Designing an antibody Fv against a polyhydroxyalkanoic acid system protein

The binder covers a largely hydrophobic helical patch, rich in leucine, methionine and phenylalanine, and a more polar loop with its flanking strands. This surface belongs to a polyhydroxyalkanoic acid system protein from Gammaproteobacteria.

Target sequence: MIRGRLMSHIQIRRHHNMDEVHLRTMTEELGQKLKAKFGGEYHLEENIVHYTYHSADAKVSFNETTVSVDVKLGLLMMAFKGMIESEVNNYLDEHVT

Starting Fv: VH: QVQLQESGPGLVKPSETLSLTCTVSGFTEKYYTDHWVRQAPGKGLEWLGVILQGGGPVYNTPFTSRLTISVDTSKNQFSLKLSSVTAADTAVYYCARANIGFDVHWGQGTLVTVSS VL: EIVLTQSPDFQSVTPKEKVTITCRASQSILNILHWYQQKPDQSPKLLIKHASTLVSGIPSRFSGSGSGTDFTLTINSLEAEDAATYYCQQTFTLPVTFGQGTKLEIK

Predicted starting complex, target first:
Amino acid sequence: MIRGRLMSHIQIRRHHNMDEVHLRTMTEELGQKLKAKFGGEYHLEENIVHYTYHSADAKVSFNETTVSVDVKLGLLMMAFKGMIESEVNNYLDEHVT
Amino acid sequence: QVQLQESGPGLVKPSETLSLTCTVSGFTEKYYTDHWVRQAPGKGLEWLGVILQGGGPVYNTPFTSRLTISVDTSKNQFSLKLSSVTAADTAVYYCARANIGFDVHWGQGTLVTVSS
Amino acid sequence: EIVLTQSPDFQSVTPKEKVTITCRASQSILNILHWYQQKPDQSPKLLIKHASTLVSGIPSRFSGSGSGTDFTLTINSLEAEDAATYYCQQTFTLPVTFGQGTKLEIK
């Protein structure tokens, strides 16, 4: 059976040794930077940043041990999957300790 | 300066294959989508398909059996072939390229007439 | 497939008047809706991207609004050069679709 589900999904998880205050600051700053740099919309919930730009929907979340990034891409945005993965990994490498 | 230019025969006989090439110059971004769009005389815009980097072509449903879109990245070109044409395929054909932020660039269009 | 329905199909307008053109999507497309102007024998020209972002070089009398399913293109003081056909386009999902077009003429 072919699922032909159209959507692609990027899932990245990183272990962290950061406290909650640092993580909330990082996630709020990420939302602000994404909107300033690319446009789109973001909103914050407790430990989650939701960012929407084009037909891409990104969720950045954290718990006590892990920062998680989940990106759902519509079929047209799949052309940019490699670019998006690279940008997310670079951001996490710079900000997650 | 980004430029797109359609090229190919302007007259095609019924039942034959329409073949066009879009040549792109001045575009320096690594990631983009390439599209074909057509417009029959006096009619609206009709999207034909896209070629996705690493994902292959996606065609509009009416054209899935007749349309082939391909790319030659070494020449910065992408092409359209539409088989078994009829007079209904007479249109201005446009190529277009867009980046992630929807900076889109259109060719000037080329009229292809299907006539015996 | 997402159907875009424009309104009106045709409008004859006096210079300096405000013009609104609507585009309704058959399902939510967030803000992934673009507006084009096309003059005879020319390729489409992008005016507004992502519902409301004015493209560089486009006159500020053009604006866009809306999200979800209902979108509007506004020309705040029509000029003679704005006589053209206007199309909305969604790129939220494949296939990419266009509205049927709205032709504006000068009275």

All structures and outcomes here are computed predictions, and real binding may differ. Binder residues are labelled VH or VL and numbered sequentially along each chain.

At the start, VH Tyr31, Thr33, Leu52, Val58 and Ile100, together with VL Leu94, rest on the target's helical patch, from Leu75 to Ile84. On the polar side, VL Leu30 meets target Thr52 and VL Ile32 meets target His54.

1. What does VH Tyr32→Trp do in CDR-H1? Predicted affinity stays about the same, and the starting design is kept. Tyrosine only grazes target Ala79 and Phe80, and so does tryptophan. The larger ring appears to find no additional surface to cover.

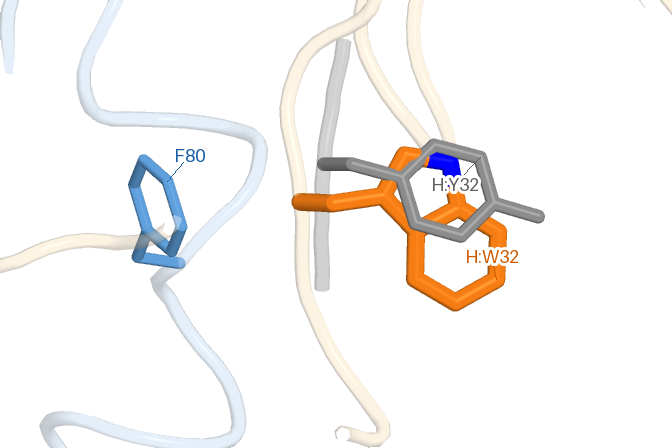
VH Tyr32→Trp beside target Phe80, with the old side chain in gray, the new one in orange and the target in blue. The close-ups each come from a single predicted structure, whose polar contacts are dashed; the discussion ignores those that don't recur across predictions.

2. How does VH Tyr32→Gln + VH Thr33→Trp + VL Leu94→Ile fare? It is a poorer predicted binder than the start. Originally VH Thr33 sits against target Leu76 and Phe80, and VL Leu94 against target Leu75 and Leu76. The mutant cannot be placed reliably, so its contacts are unknown. Tryptophan may be too bulky for the threonine's space, but any of the substitutions could be responsible.

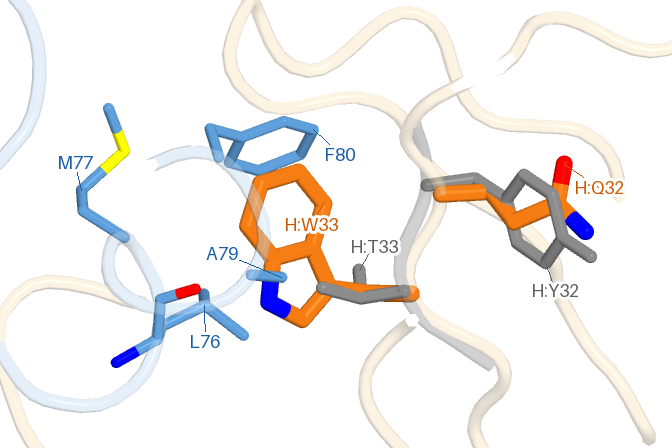
VH Thr33→Trp + VH Tyr32→Gln, overlaid on the earlier pose, with target Leu76, Met77, Ala79 and Phe80.

3. What follows from VL Thr91→Ala + VL Leu94→Phe in CDR-L3? The modelled interaction gets weaker, and the start stands. Alanine removes the hydroxyl from a residue that brushes target Leu76, while phenylalanine puts a rigid ring where leucine fits against target Leu75 and Leu76. With no dependable arrangement for the mutant, a shape mismatch is only a possibility.

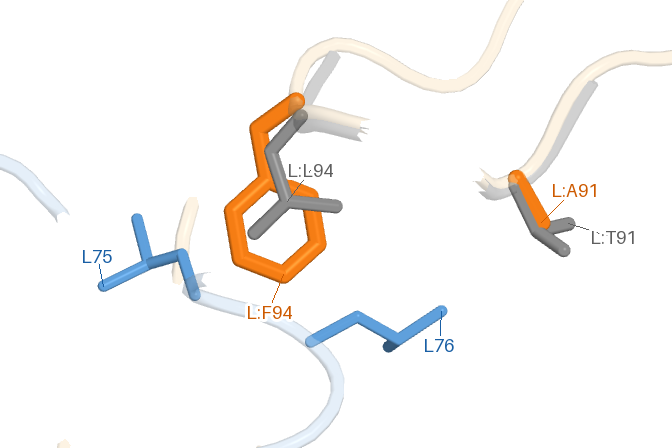
VL Leu94→Phe + VL Thr91→Ala, overlaid on the earlier pose, with target Leu75 and Leu76.

4. Where does VH His35→Met + VL Ile32→His land? It comes out behind the start in the prediction. VH His35 has no consistent contact with the target, whereas VL Ile32 lies against target His54. A polar ring may fit there less well than a branched hydrocarbon, though the new geometry is uncertain and the methionine could matter too.

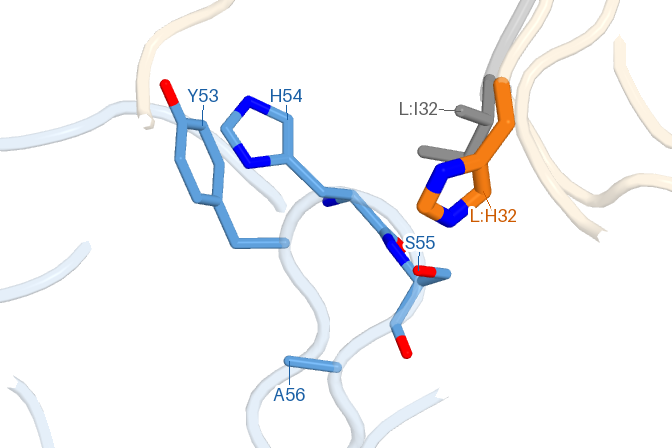
VL Ile32→His, overlaid on the earlier pose, with target Tyr53, His54, Ser55 and Ala56.

5. What happens with VH Val58→Ile + VL Leu30→Arg? Predicted affinity rises sharply, making this the best design so far. In CDR-L1, leucine merely leans on target Thr52, but arginine forms a salt bridge with target Asp57 and a hydrogen bond to the backbone of target His54. VH position 58 contacts target Leu75 with either side chain. Elsewhere, VH Leu52 trades target Leu76 for Ala79, and VH Ile100 loses target Ile84. The arginine's polar bonds are a plausible explanation, although this pair does not isolate them. Both substitutions carry forward.

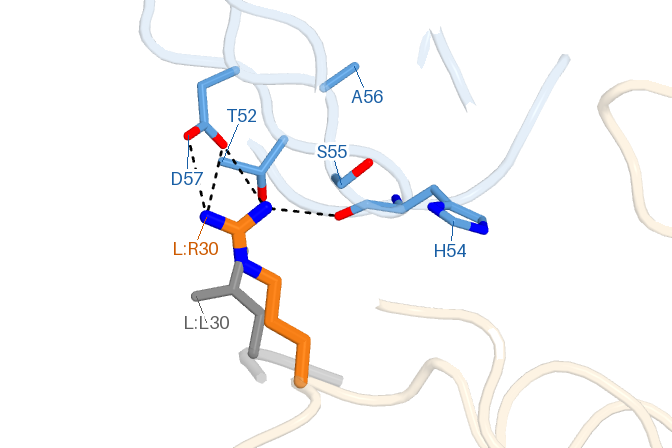
VL Leu30→Arg with the target stretch from Thr52 to Asp57.

6. How does the design respond to VH Ile100→Leu + VL Thr91→Ala? It becomes a far poorer predicted binder, so neither is kept. VH Ile100, in CDR-H3, nestles among target Tyr53, Met77, Phe80 and Met83, and its backbone hydrogen-bonds to that tyrosine. The backbone of VL Thr91 bonds to target His54. The mutant has no trustworthy placement, but altered branching or a shortened side chain could unsettle these closely fitted loops.

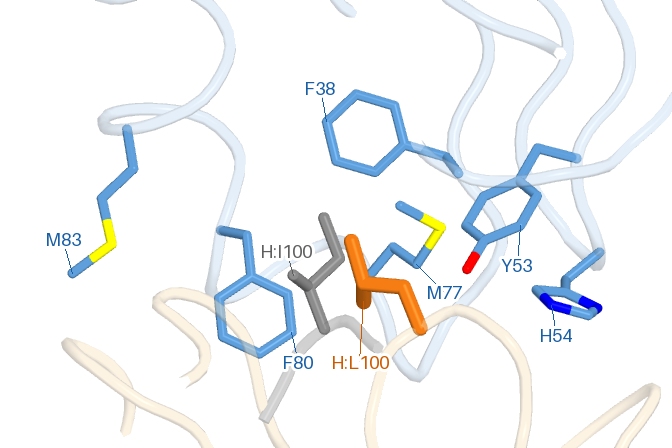
VH Ile100→Leu among target Phe38, Tyr53, His54, Met77, Phe80 and Met83.

7. What is the effect of VH Val50→Ile in CDR-H2? Predicted affinity falls, and valine stays. Valine lightly touches target Leu76, while isoleucine holds no steady contact, and nearby VH Leu52 loses target Ala79. The added carbon may nudge its neighbours instead of filling a gap.

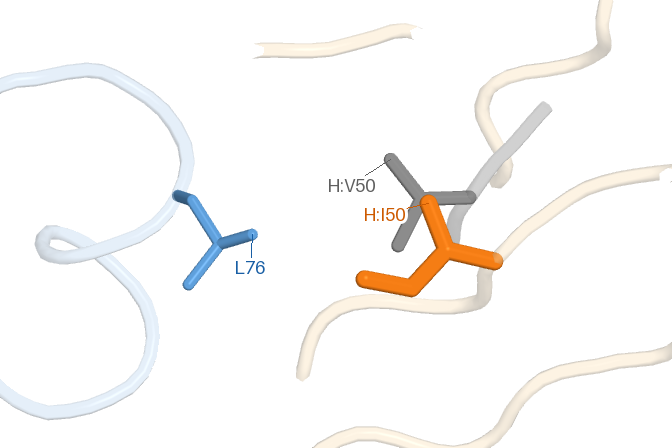
VH Val50→Ile near target Leu76.

8. What comes of VH Tyr31→Ser + VL Ile32→Gln? The modelled interaction gets much weaker, and the pair is dropped. The tyrosine in CDR-H1 spreads over target Phe80, Gly82 and Met83, whereas serine reaches only Phe80. Glutamine keeps the isoleucine's contact with target His54, but the binder shifts on the target. Losing the broad ring probably contributes, since a helical glycine leaves a shallow surface that an aromatic can cover.

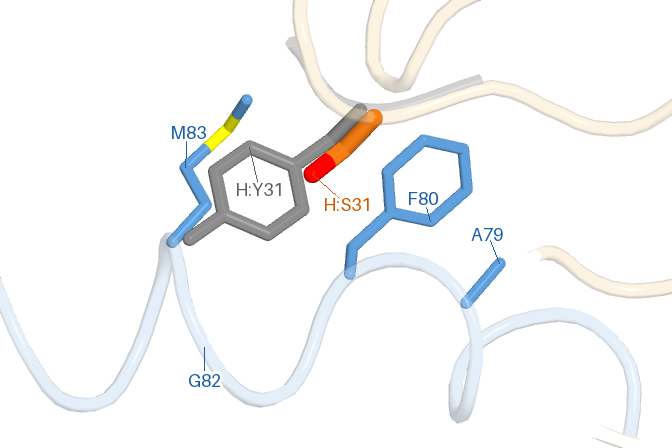
VH Tyr31→Ser with target Ala79, Phe80, Gly82 and Met83.

9. And VH Tyr31→Asp on its own? This mutant comes out far behind in the prediction and is set aside. Its contacts cannot be read with confidence, but the loss belongs to this position alone. A short, charged side chain is presumably a poor replacement for a ring lying across target Phe80, Gly82 and Met83.

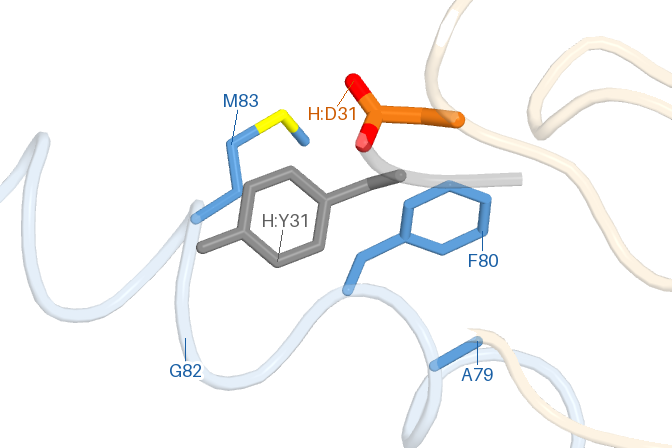
VH Tyr31→Asp with target Ala79, Phe80, Gly82 and Met83.

10. How does VH Val50→Ile + VL Arg30→Asn compare? It is a poorer predicted binder than the best design so far. Short, neutral asparagine only skims target His54, giving up the backbone hydrogen bond there and the salt bridge to target Asp57. Isoleucine grazes target Leu76, as valine does, and VH Leu52 again loses target Ala79. Because the isoleucine is already unfavorable alone, the asparagine's share is unclear.

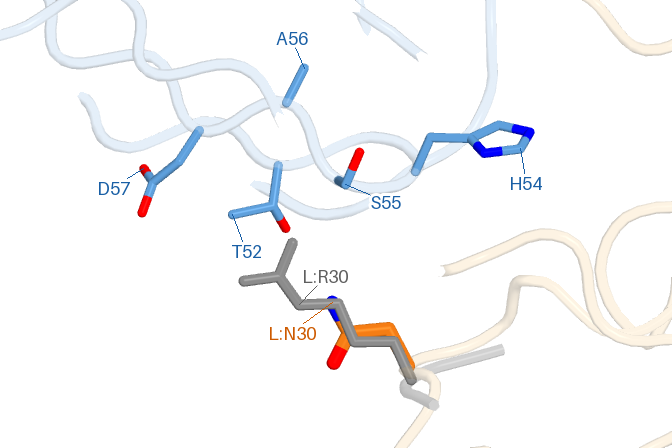
VL Arg30→Asn with the target stretch from Thr52 to Asp57.

11. What does VH Gly55→Arg + VH Ile58→Val + VH Gly101→Arg bring? The modelled interaction gets stronger, and all three enter the best design so far. VH Arg55 reaches target Met78, where glycine has no lasting contact. VH Gly101 only brushes target Tyr53, but arginine lies against target Phe38 and hydrogen-bonds to the backbone of target Lys37, despite that lysine's like charge. The restored VH Val58 makes lighter contact with target Leu75, while VH Leu52 picks up target Leu75 and Leu76. The long arginines may help by widening the interface, though no single substitution can be credited.

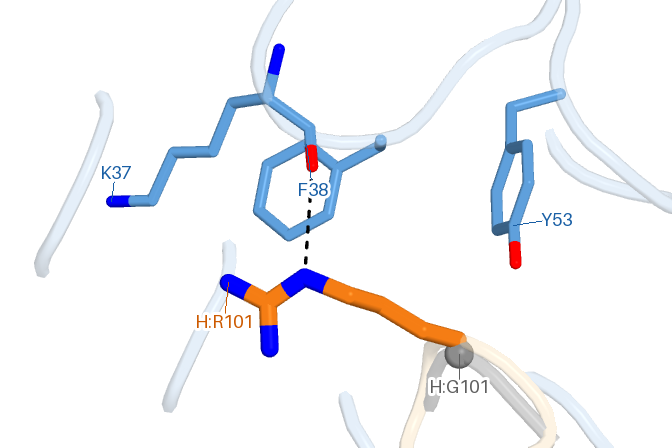
VH Gly101→Arg with target Lys37, Phe38 and Tyr53.

12. Where does VH Tyr31→Thr + VH Thr33→Ile lead? Predicted affinity falls steeply, so both are discarded. VH Thr31 keeps target Phe80 but gives up Gly82 and Met83, while VH Ile33 adds target Ala79 to Leu76 and Phe80. VL Thr91 gains a hydrogen bond to target His54, but VL Phe92 leaves that histidine and VL Leu94 leaves target Leu76. The new contacts apparently cannot offset the losses, which again include the tyrosine ring.

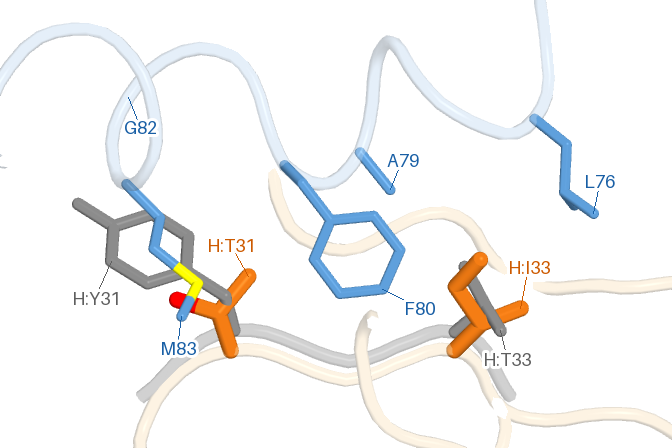
VH Tyr31→Thr + VH Thr33→Ile with target Leu76, Ala79, Phe80, Gly82 and Met83.

13. What about VH Tyr32→Asp + VH Arg55→His? The result is a much poorer predicted binder, and it is not kept. Neither new residue engages the target steadily, so the tyrosine's light touch on target Ala79 and Phe80 disappears, along with the arginine's contact with target Met78. The binder moves, and VH Leu52 loses target Ala79. Charge beside the hydrophobic patch, the histidine's shorter reach, or both may be responsible.

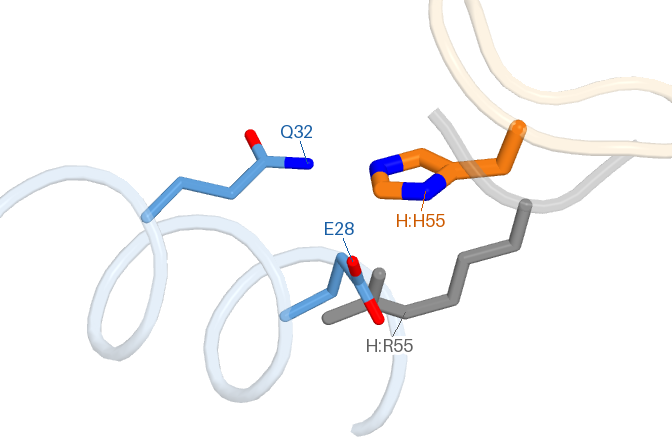
VH Arg55→His with target Glu28 and Gln32, the earlier binder overlaid on the new pose.

14. How does VH Tyr32→Gly + VH His35→Met + VL Phe92→Glu turn out? In the prediction it comes out behind the best design so far. VL Phe92 covers target His54 and Ser55, whereas glutamate scarcely reaches the serine. VL Thr91 swaps its backbone hydrogen bond to target His54 for contact with target Leu76. Glycine still skims target Ala79 and Phe80, and methionine loses the histidine's faint contact with target Leu76. Reduced cover of the target loop is one plausible cause.

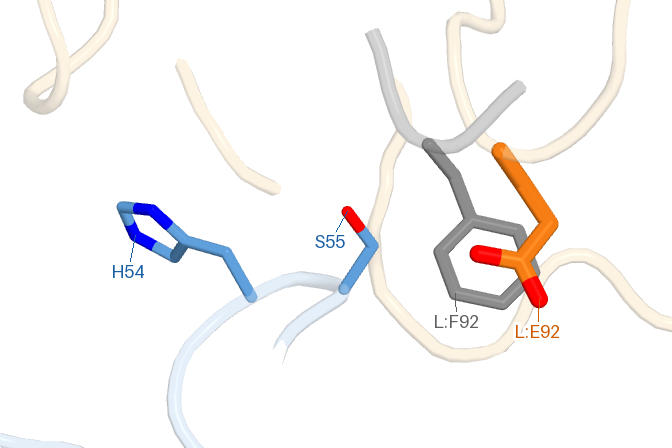
VL Phe92→Glu with target His54 and Ser55.

15. What does VL Ile32→Val do in CDR-L1? It gives a better predicted binder, which becomes the best design so far. Both side chains rest against target His54, and elsewhere VH Leu52 loses target Ala79. These contacts do not explain the gain, though the smaller valine may fit more comfortably beside the loop.

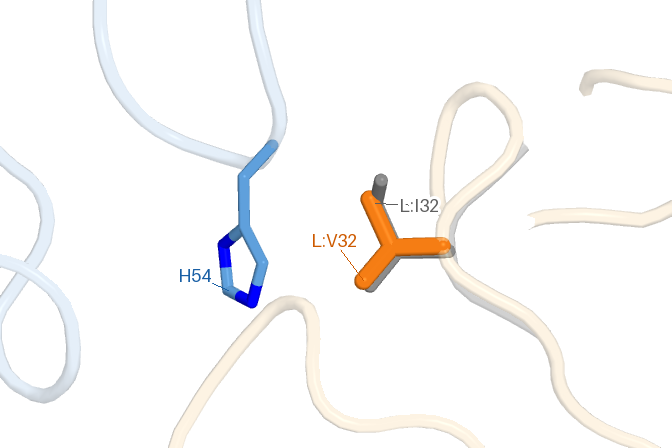
VL Ile32→Val beside target His54.

16. What results from VH Tyr31→Met + VH Thr33→Val + VL Val32→Leu? The modelled interaction gets far weaker, and none is retained. Methionine keeps target Phe80 and Met83 but misses Gly82, and VH Val33 keeps target Phe80 but loses Leu76. Leucine still meets target His54, yet VL Phe92 loses that residue and VL His50 loses target Tyr53. VH Arg101 also parts from the like charge of target Lys37. Hydrophobicity without matching shape seems insufficient, although the individual effects cannot be separated.

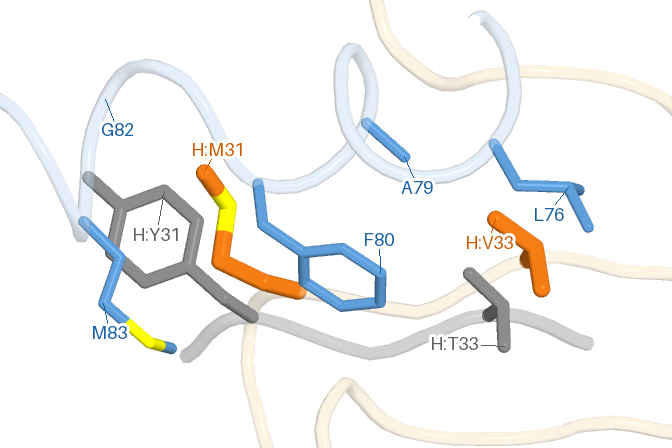
VH Tyr31→Met + VH Thr33→Val with target Leu76, Ala79, Phe80, Gly82 and Met83.

The best design overall is mutant 15, a far better predicted binder than the start, with a confidently modelled interface. It carries VH Gly55→Arg + VH Gly101→Arg + VL Leu30→Arg + VL Ile32→Val.

Final Fv: VH: QVQLQESGPGLVKPSETLSLTCTVSGFTEKYYTDHWVRQAPGKGLEWLGVILQGRGPVYNTPFTSRLTISVDTSKNQFSLKLSSVTAADTAVYYCARANIRFDVHWGQGTLVTVSS VL: EIVLTQSPDFQSVTPKEKVTITCRASQSIRNVLHWYQQKPDQSPKLLIKHASTLVSGIPSRFSGSGSGTDFTLTINSLEAEDAATYYCQQTFTLPVTFGQGTKLEIK

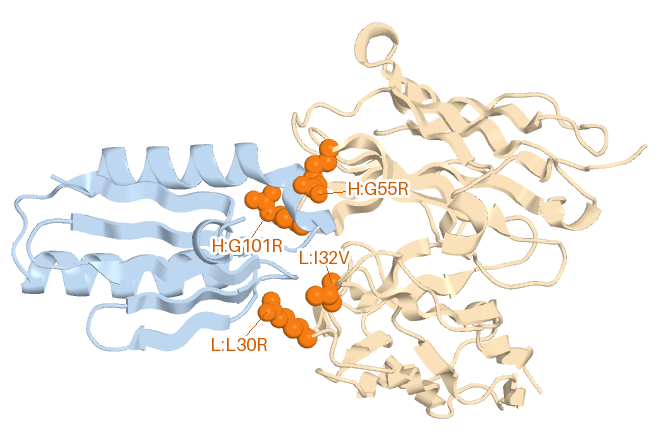
The final complex, with the target in pale blue, the binder in pale orange and side chains that differ from the start as orange spheres.

On the helical patch, the predictions favor closely fitted, mostly nonpolar side chains. The clearest case is the ring of VH Tyr31 across target Phe80, Gly82 and Met83. Branched VH Ile100 meets target Met77, Phe80 and Met83, small VH Thr33 sits by target Leu76 and Phe80, and VH Leu52 and VL Leu94 cover target Leu75 and Leu76.

On the polar side, they favor a long, positive VL Arg30 reaching target Asp57, with compact VL Val32, hydrogen-bonding VL Thr91 and aromatic VL Phe92 around target His54. VH Arg55 and Arg101, supported only as part of a combination, extend the interface to target Met78 and Phe38.

The predictions argue directly against aspartate at VH position 31 and isoleucine at VH position 50. Less directly, the combined mutants caution against other nonaromatic residues at VH position 31, acids at VH position 32 or VL position 92, and reshaping VH Thr33, VH Ile100 or VL Leu94.